The target is a bacterial HNH endonuclease, possibly a single domain of it: MRTKNAKAISAAEGRYLAMVKRMPCAVCSKPATEAEPSEAHHIEQGLHFTAIPLCDDCHRGSFNGIHGQRRIWSVLKKTELSCLNETIRALQS

The starting binder is a 123-residue nanobody (VHH): EVQLLESGGGEVQPGGSLRLSCAASGFTFIPPYMSWYRQAPGKQREWVSTIIGDEFTIYAESVKGRFTISRDNAKNTLYLQMSSLRAEDTAVYYCATNKDTGKILYGDDYDYWGQGTLVTVKP

Co-folded model of the target and the binder:
């Protein structure tokens, strides 16, 4: 059996995920802090460059979360792909 | 042109309450994101709270349960109701907003900032 992560995350993918966790939430813009970093939500599992920064509520909240009722997503007319576009835009500076 | 003006700051005793206002003028639309920030002397500016539309509110953990953000769109005014005030809440409080709804907002990316209002909580 190979080691658990011999090719799971490249250096470039690891840098991207670290940057994502320091970004504000892509939906509500809640700032990330060391005490409360953004969560990296993968649009497609295993594709690390599809990760977008989400706060806990926009990620997993029962009413607002992408895994819940998505209320704040609908109000702001945001989708996972539109959030990925803005994530990439922000990182291009 | 868009202008933001904070008011309502002052001195209070610990445990006291204050209501801050941020009057917005020059907008041709209702700003979708409005936020409060604060800056204590010698410290970095710190996010306090955001309201999105008029019903989605988010708070920094340090103020949750004590502060309430709201807005009156008819008056184009943002509010911060502060209660159970503590010495560490002493700061200049700023309101900020942006007209672009699509981008991720870092602290320095807000288009419009007020001049600030000082809140002092006595020891």
């Amino acid at each position: 059996m190979r080691t658990k992560n011999a090719k799971a995350i490249s250096a470039a993918e690891g840098r991207y995920l670290a940057m994502v966790k320091r970004m504000p939430c892509a939906v509500c813009s809640k700032p990330a802090t060391e005490a409360e970093p953004s969560e990296a939500h993968h649009i497609e599992q295993g594709l690390h460059f599809t990760a977008i920064p989400l706060c806990d509520d926009c990620h997993r909240g029962s009413f607002n979360g992408i895994h819940g009722q998505r209320r704040i997503w609908s109000v702001l007319k945001k989708t996972e792909l539109s959030c990925l576009n803005e994530t990439i835009r922000a990182l291009q500076s | 042109e868009v202008q933001l003006l904070e008011s309502g700051g002052g001195e209070v005793q610990p445990g006291g309450s204050l209501r801050l206002s941020c009057a917005a003028s020059g907008f041709t639309f209702i700003p979708p994101y409005m936020s409060w920030y604060r800056q204590a002397p010698g410290k970095q500016r710190e996010w306090v709270s955001t309201i999105i539309g008029d019903e989605f509110t988010i708070y920094a953990e340090s103020v949750k349960g004590r502060f309430t953000i709201s807005r009156d769109n008819a008056k184009n005014t943002l509010y911060l109701q502060m209660s159970s005030l503590r010495a560490e809440d002493t700061a200049v409080y700023y309101c900020a907003t942006n007209k672009d709804t699509g981008k991720i907002l870092y602290g320095d990316d807000y288009d419009y900032w007020g001049q600030g209002t000082l809140v002092t909580v006595k020891p």

The site centred on the target's largely loop stretch from Met23 to Pro31, with Asn64, Lys78 and the helical residues Ile72, Leu76, Glu86 and Thr87 around it. All three nanobody CDRs reached this surface, and framework Trp47 lay against target Lys30 and Pro31. Numbering is sequential along each chain and follows no antibody scheme. All structures and outcomes here are computed predictions, untested by experiment.

The first trial was p.Tyr33Thr in CDR1. The tyrosine had rested against target Cys28 and Leu76 and hydrogen bonded to Lys78 and the Val27 backbone. The mutation is worth a look because it impaired predicted binding. The variant could not be placed reliably on the target, so there were no new contacts to inspect. A short, polar, beta-branched side chain may have filled this space poorly.

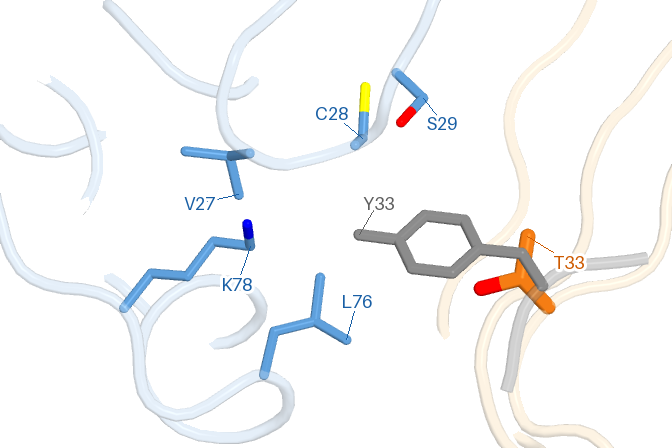
The p.Tyr33Thr mutation near target Val27, Cys28, Leu76 and Lys78, with the old side chain gray, the new one orange and target residues blue. In every panel, a dashed line is a polar contact in that particular model; only those that persist from model to model count as bonds in the text.

The next trial paired p.Ile104Asn with p.Tyr106Met in CDR3. Ile104 had sat against target Pro24, Ala26, Glu86 and Thr87, and Tyr106 against Met23 and Pro24. The computed verdict was that the pair destabilized binding, and no dependable binding mode emerged. Putting a polar amide on a partly nonpolar patch is a plausible cause, but the effects of the two mutations cannot be separated.

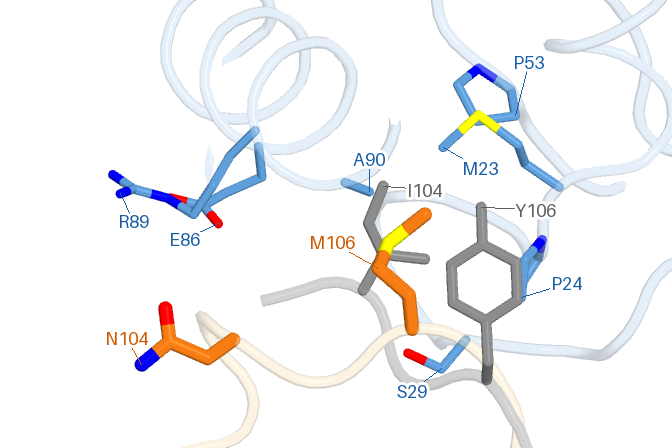
The p.Ile104Asn and p.Tyr106Met variant laid onto the earlier design's pose, near target Met23, Pro24 and Glu86.

Also in CDR3, p.Leu105Tyr replaced a residue that touched target Ser29 and hydrogen bonded to it through the binder's backbone. Given this mutation, the model expected diminished binding and was unsure where the nanobody sat. Tyrosine can form the same backbone bond, so its larger ring was the likelier problem. The starting design remained the best design so far.

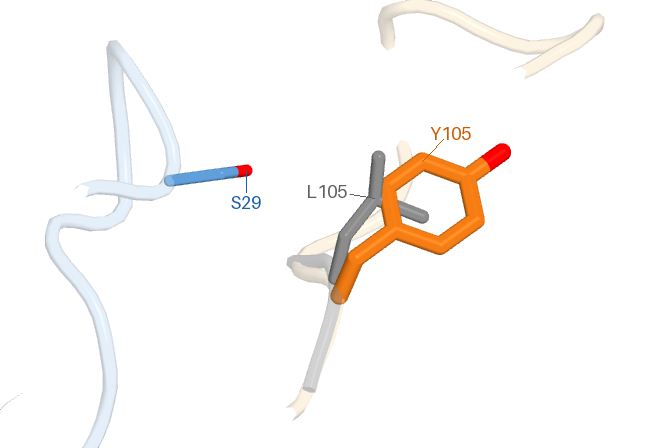
The p.Leu105Tyr mutation beside target Ser29.

Then p.Tyr33Leu was combined with p.Ile58Glu in CDR2. Tyr33 had been contacting target Val27, Cys28, Leu76 and Lys78, while Ile58 leaned on Cys28 and Lys30. The variant's predicted affinity increased, and both mutations were carried forward. Leu33 only grazed Cys28, but Glu58 formed a salt bridge with Lys30, despite lying near the target's negatively charged Asp57.

Elsewhere, binder Pro32 met target Leu76, and the backbone of binder Lys103 hydrogen bonded to target Lys78. Binder Phe56 and Leu105 lost their packing against target Val75 and Ser29, respectively. The salt bridge is an attractive explanation, though this trial alone could not credit either mutation.

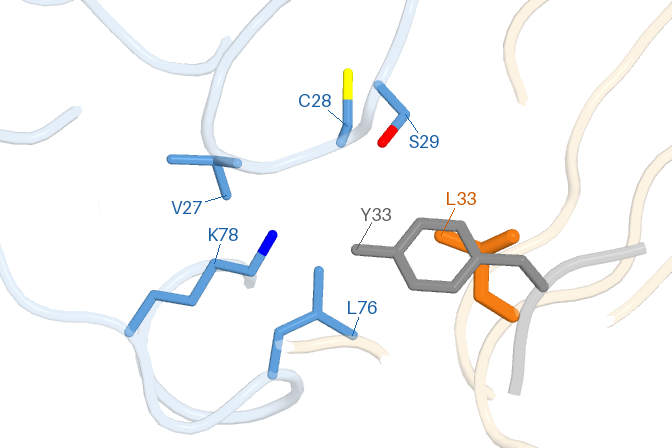
The p.Tyr33Leu mutation with target Val27, Cys28, Ser29, Leu76 and Lys78.

On that background came p.Phe56Ser in CDR2 together with p.Tyr106Trp. Phe56 had covered target Cys28, Asn64 and Ile72, and Tyr106 had touched Pro24. The prediction classed the pair as affinity-reducing. Ser56 hydrogen bonded to Asn64 and still touched Ile72, while Trp106 spread over Met23, Pro24 and Ala90. Binder Lys64 gained a salt bridge to target Glu36 and binder Thr101 engaged target Leu76, although Lys103 lost its backbone bond. Removing the phenyl ring may have cost more than these additions repaid, but the tryptophan could also have contributed.

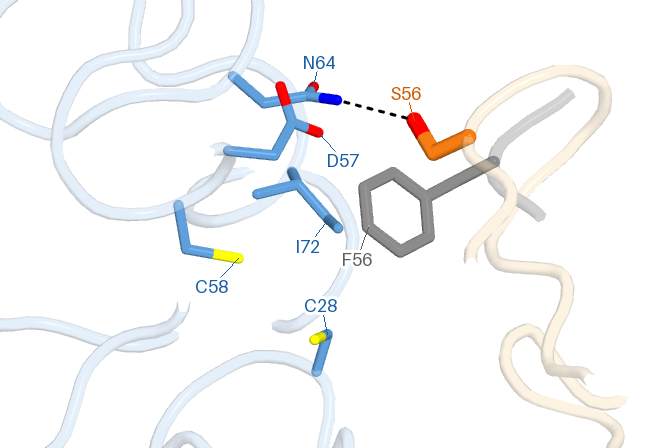
The p.Phe56Ser mutation among target Cys28, Asp57, Cys58, Asn64 and Ile72.

In CDR1, p.Pro32Leu changed a proline that lay against target Leu76. This variant was predicted to bind far worse than the best design so far, with no trustworthy placement. Proline restricts the backbone, so it may have held the loop in a shape that leucine could not maintain.

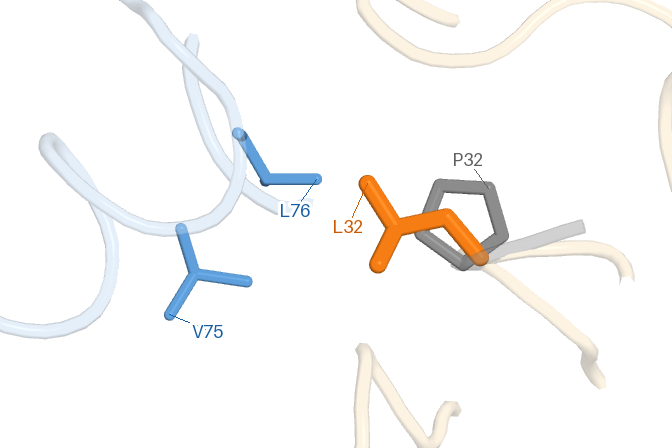
The p.Pro32Leu mutation next to target Val75 and Leu76.

The p.Glu58Ile trial restored the starting residue in place of the glutamate that paired with target Lys30 near Asp57. It deserves attention because it weakened modelled binding. Isoleucine again touched Cys28 and Lys30 but could offer no salt bridge. Since Leu33 stayed in place, this comparison isolated position 58. It suggests that pairing with the lysine was worth more than the nonpolar contact, even with an aspartate nearby.

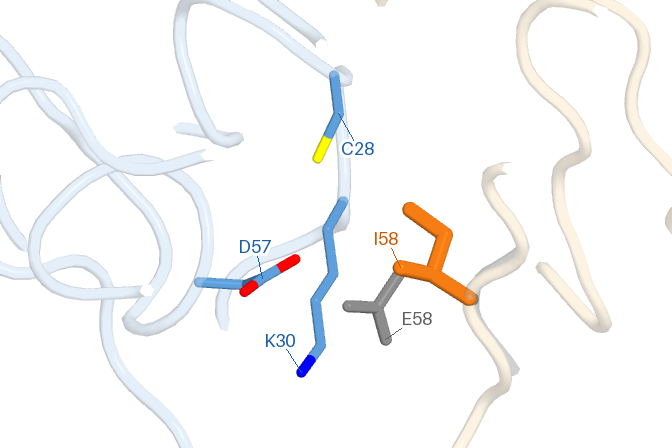
The p.Glu58Ile mutation with target Cys28, Lys30 and Asp57.

Next, p.Ile104Lys put a positive charge where isoleucine had nestled among target Pro24, Ala26, Glu86 and Thr87. The computed verdict was strongly destabilizing for binding, and the complex's geometry was uncertain. Glu86 might look like a partner for lysine, but this spot probably rewarded a compact nonpolar shape, and partly burying a charge is costly.

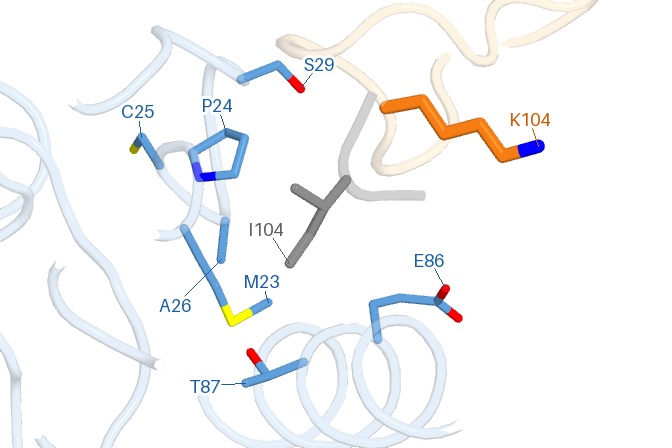
The p.Ile104Lys variant laid onto the earlier design's pose, near target Pro24, Ala26, Glu86 and Thr87.

With p.Phe56Asn, a small amide replaced the ring lying over target Cys28, Asn64 and Ile72. Here the model expected greatly diminished binding and settled on no clear arrangement. This mutation came alone, so it gave more direct evidence that the phenylalanine mattered, probably by covering nonpolar surface on Cys28 and Ile72.

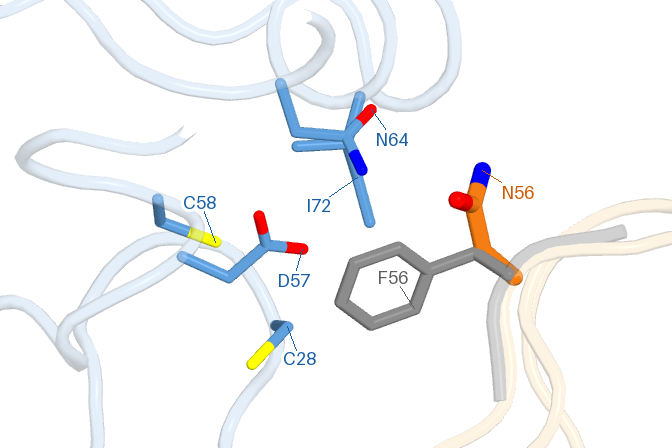
The p.Phe56Asn variant laid onto the earlier design's pose, near target Cys28, Asn64 and Ile72.

The p.Glu58Phe trial exchanged the salt-bridge partner of target Lys30 for an aromatic residue. Predicted affinity decreased sharply, and the nanobody could not be positioned with confidence. Losing the charge presumably hurt, as it had with isoleucine, and the bulky ring may have been harder still to accommodate.

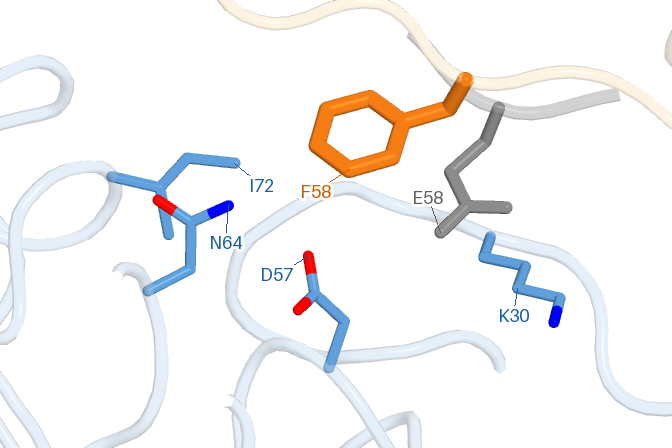
The p.Glu58Phe mutation with target Lys30, Asp57, Asn64 and Ile72.

In CDR3, p.Gly107Ala added a methyl group to a residue that had no consistent contact with the target. The prediction classed it as affinity-enhancing, and it joined Leu33 and Glu58 in the best design so far. Alanine made no lasting contact either, while binder Pro32 lost its touch on target Leu76 and binder Lys103 its bond to target Lys78. The contacts do not explain the gain. One possibility is that alanine, being less flexible than glycine, steadied the loop.

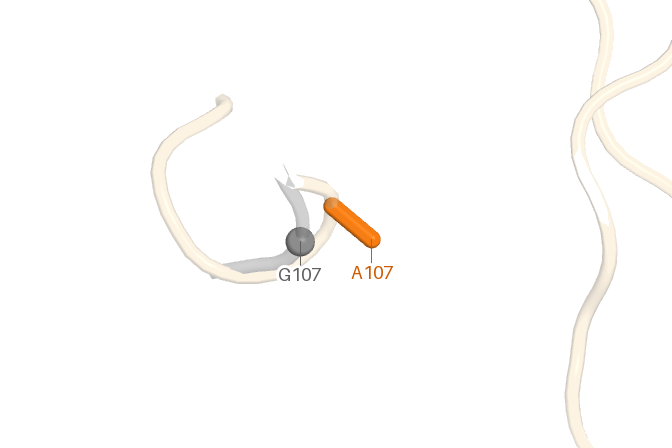
The p.Gly107Ala mutation, with no target residue close enough to be drawn.

From there, p.Ile104Leu swapped in an isomer of the residue touching target Pro24, Ala26, Glu86 and Thr87. The variant was predicted to bind far worse. Leucine kept Pro24 and Ala26 and reached Met23, but lost Glu86 and Thr87. Isoleucine's branching seems to have let it span the target's loop and helix together, which hydrophobicity alone did not achieve.

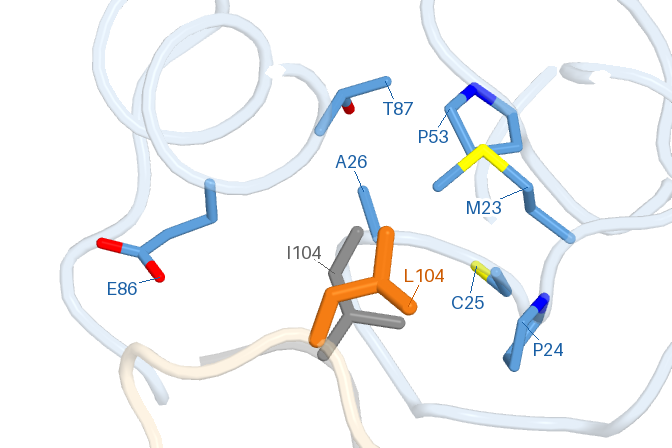
The p.Ile104Leu mutation among target Met23, Pro24, Ala26, Glu86 and Thr87.

At the same position, p.Ile104Tyr placed an aromatic ring where isoleucine had bridged the target's Pro24 loop and Glu86 helix. It is instructive because it severely impaired predicted binding, leaving no credible model of the complex. The ring was probably too large, consistent with a spot that was selective about shape.

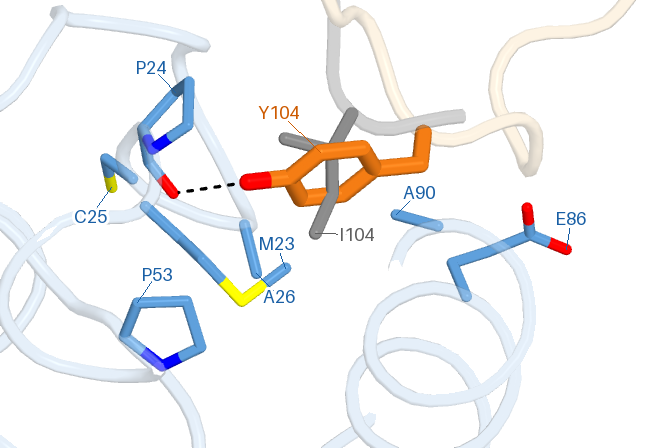
The p.Ile104Tyr mutation near target Pro24, Ala26, Pro53, Glu86 and Ala90.

Back in CDR2, p.Phe56Tyr added a hydroxyl to a ring that by then contacted target Cys28, Cys58, Asn64 and Ile72. The change was computed to be strongly destabilizing for binding. With the variant's placement unresolved, the reason is a guess, but the hydroxyl may have lacked either room or a hydrogen-bond partner.

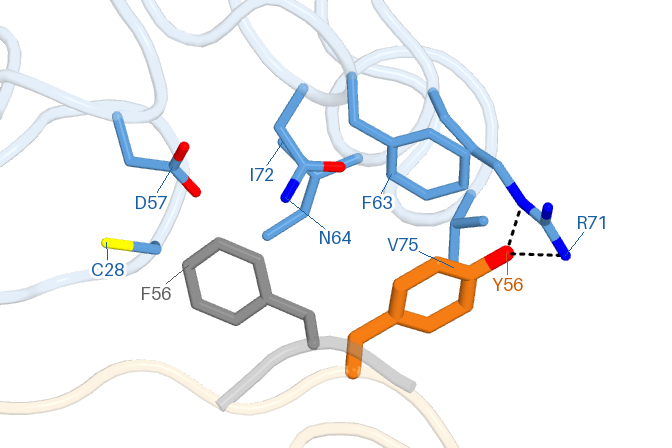
The p.Phe56Tyr mutation near target Cys28, Phe63, Asn64, Arg71 and Ile72.

The p.Gly102Gln trial gave a side chain to a CDR3 glycine that had only brushed target Lys78 and Glu86. Given this mutation, the model expected improved binding, and the variant became the best design so far. Gln102 hydrogen bonded to the backbone of target Leu76 and lay against Lys78. Glutamine likely suited the spot because its methylenes could rest along the lysine while its amide reached the main chain.

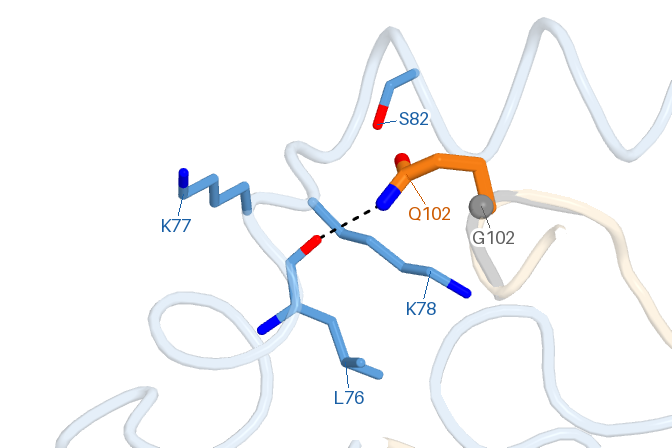
The p.Gly102Gln mutation with target Leu76, Lys77, Lys78 and Ser82.

Then p.Glu58Ile was combined with p.Tyr106Asp. Glu58 had been paired with target Lys30, and Tyr106 had rested on Pro24. Predicted affinity fell steeply, and no reliable bound structure was obtained. The isoleucine had already been unfavorable by itself on an earlier background. A carboxylate facing the nonpolar proline may have added to the loss, although that mutation was never tried alone.

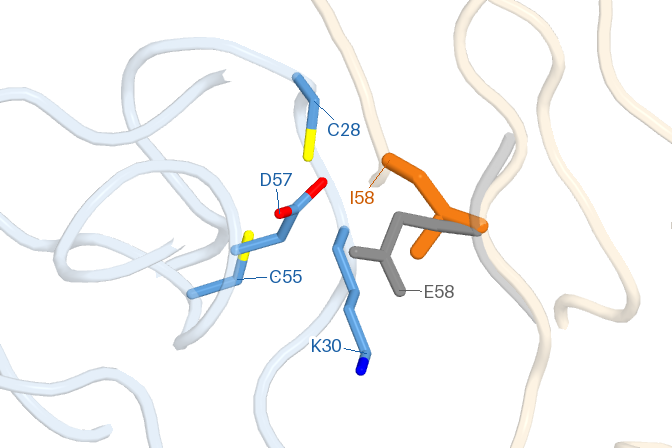
The p.Glu58Ile mutation, with the variant laid onto the earlier design's pose, near target Cys28, Lys30, Cys55 and Asp57.

The best design overall carried p.Tyr33Leu, p.Ile58Glu, p.Gly102Gln and p.Gly107Ala. Its interface was modelled with confidence, and it was predicted to bind far better than the start.

Its sequence is: EVQLLESGGGEVQPGGSLRLSCAASGFTFIPPLMSWYRQAPGKQREWVSTIIGDEFTEYAESVKGRFTISRDNAKNTLYLQMSSLRAEDTAVYYCATNKDTQKILYADDYDYWGQGTLVTVKP

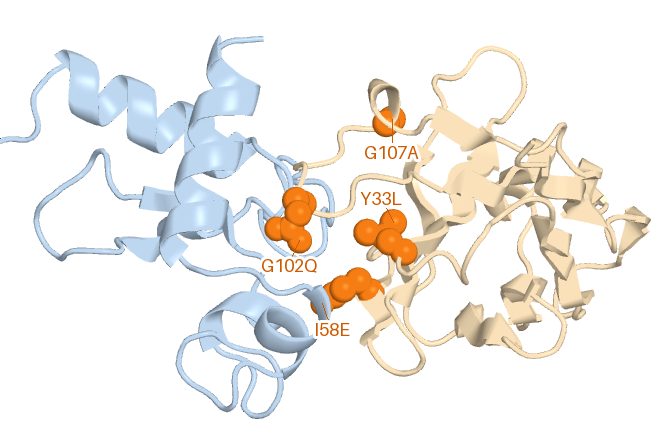
The whole final complex, with the target pale blue, the binder pale orange and the side chains that differ from the start as orange spheres.

For this target, the predictions favor two closely fitted nonpolar anchors on the binder: Phe56 against target Cys28, Cys58, Asn64 and Ile72, and Ile104 reaching from target Pro24 and Ala26 to Glu86 and Thr87. Around these they favor glutamate at binder position 58 to pair with target Lys30, glutamine at 102 to reach target Leu76 and Lys78, and alanine over glycine at 107. They also support keeping binder Pro32 and Leu105. The evidence is weaker for Leu33 and Tyr106, which were tested only alongside other mutations, and Trp47 was never varied. The changes they disfavor are threonine at 33, a hydrophobic replacement for Glu58, and every substitution tried at the anchors, including ones as conservative as tyrosine at 56 or leucine at 104.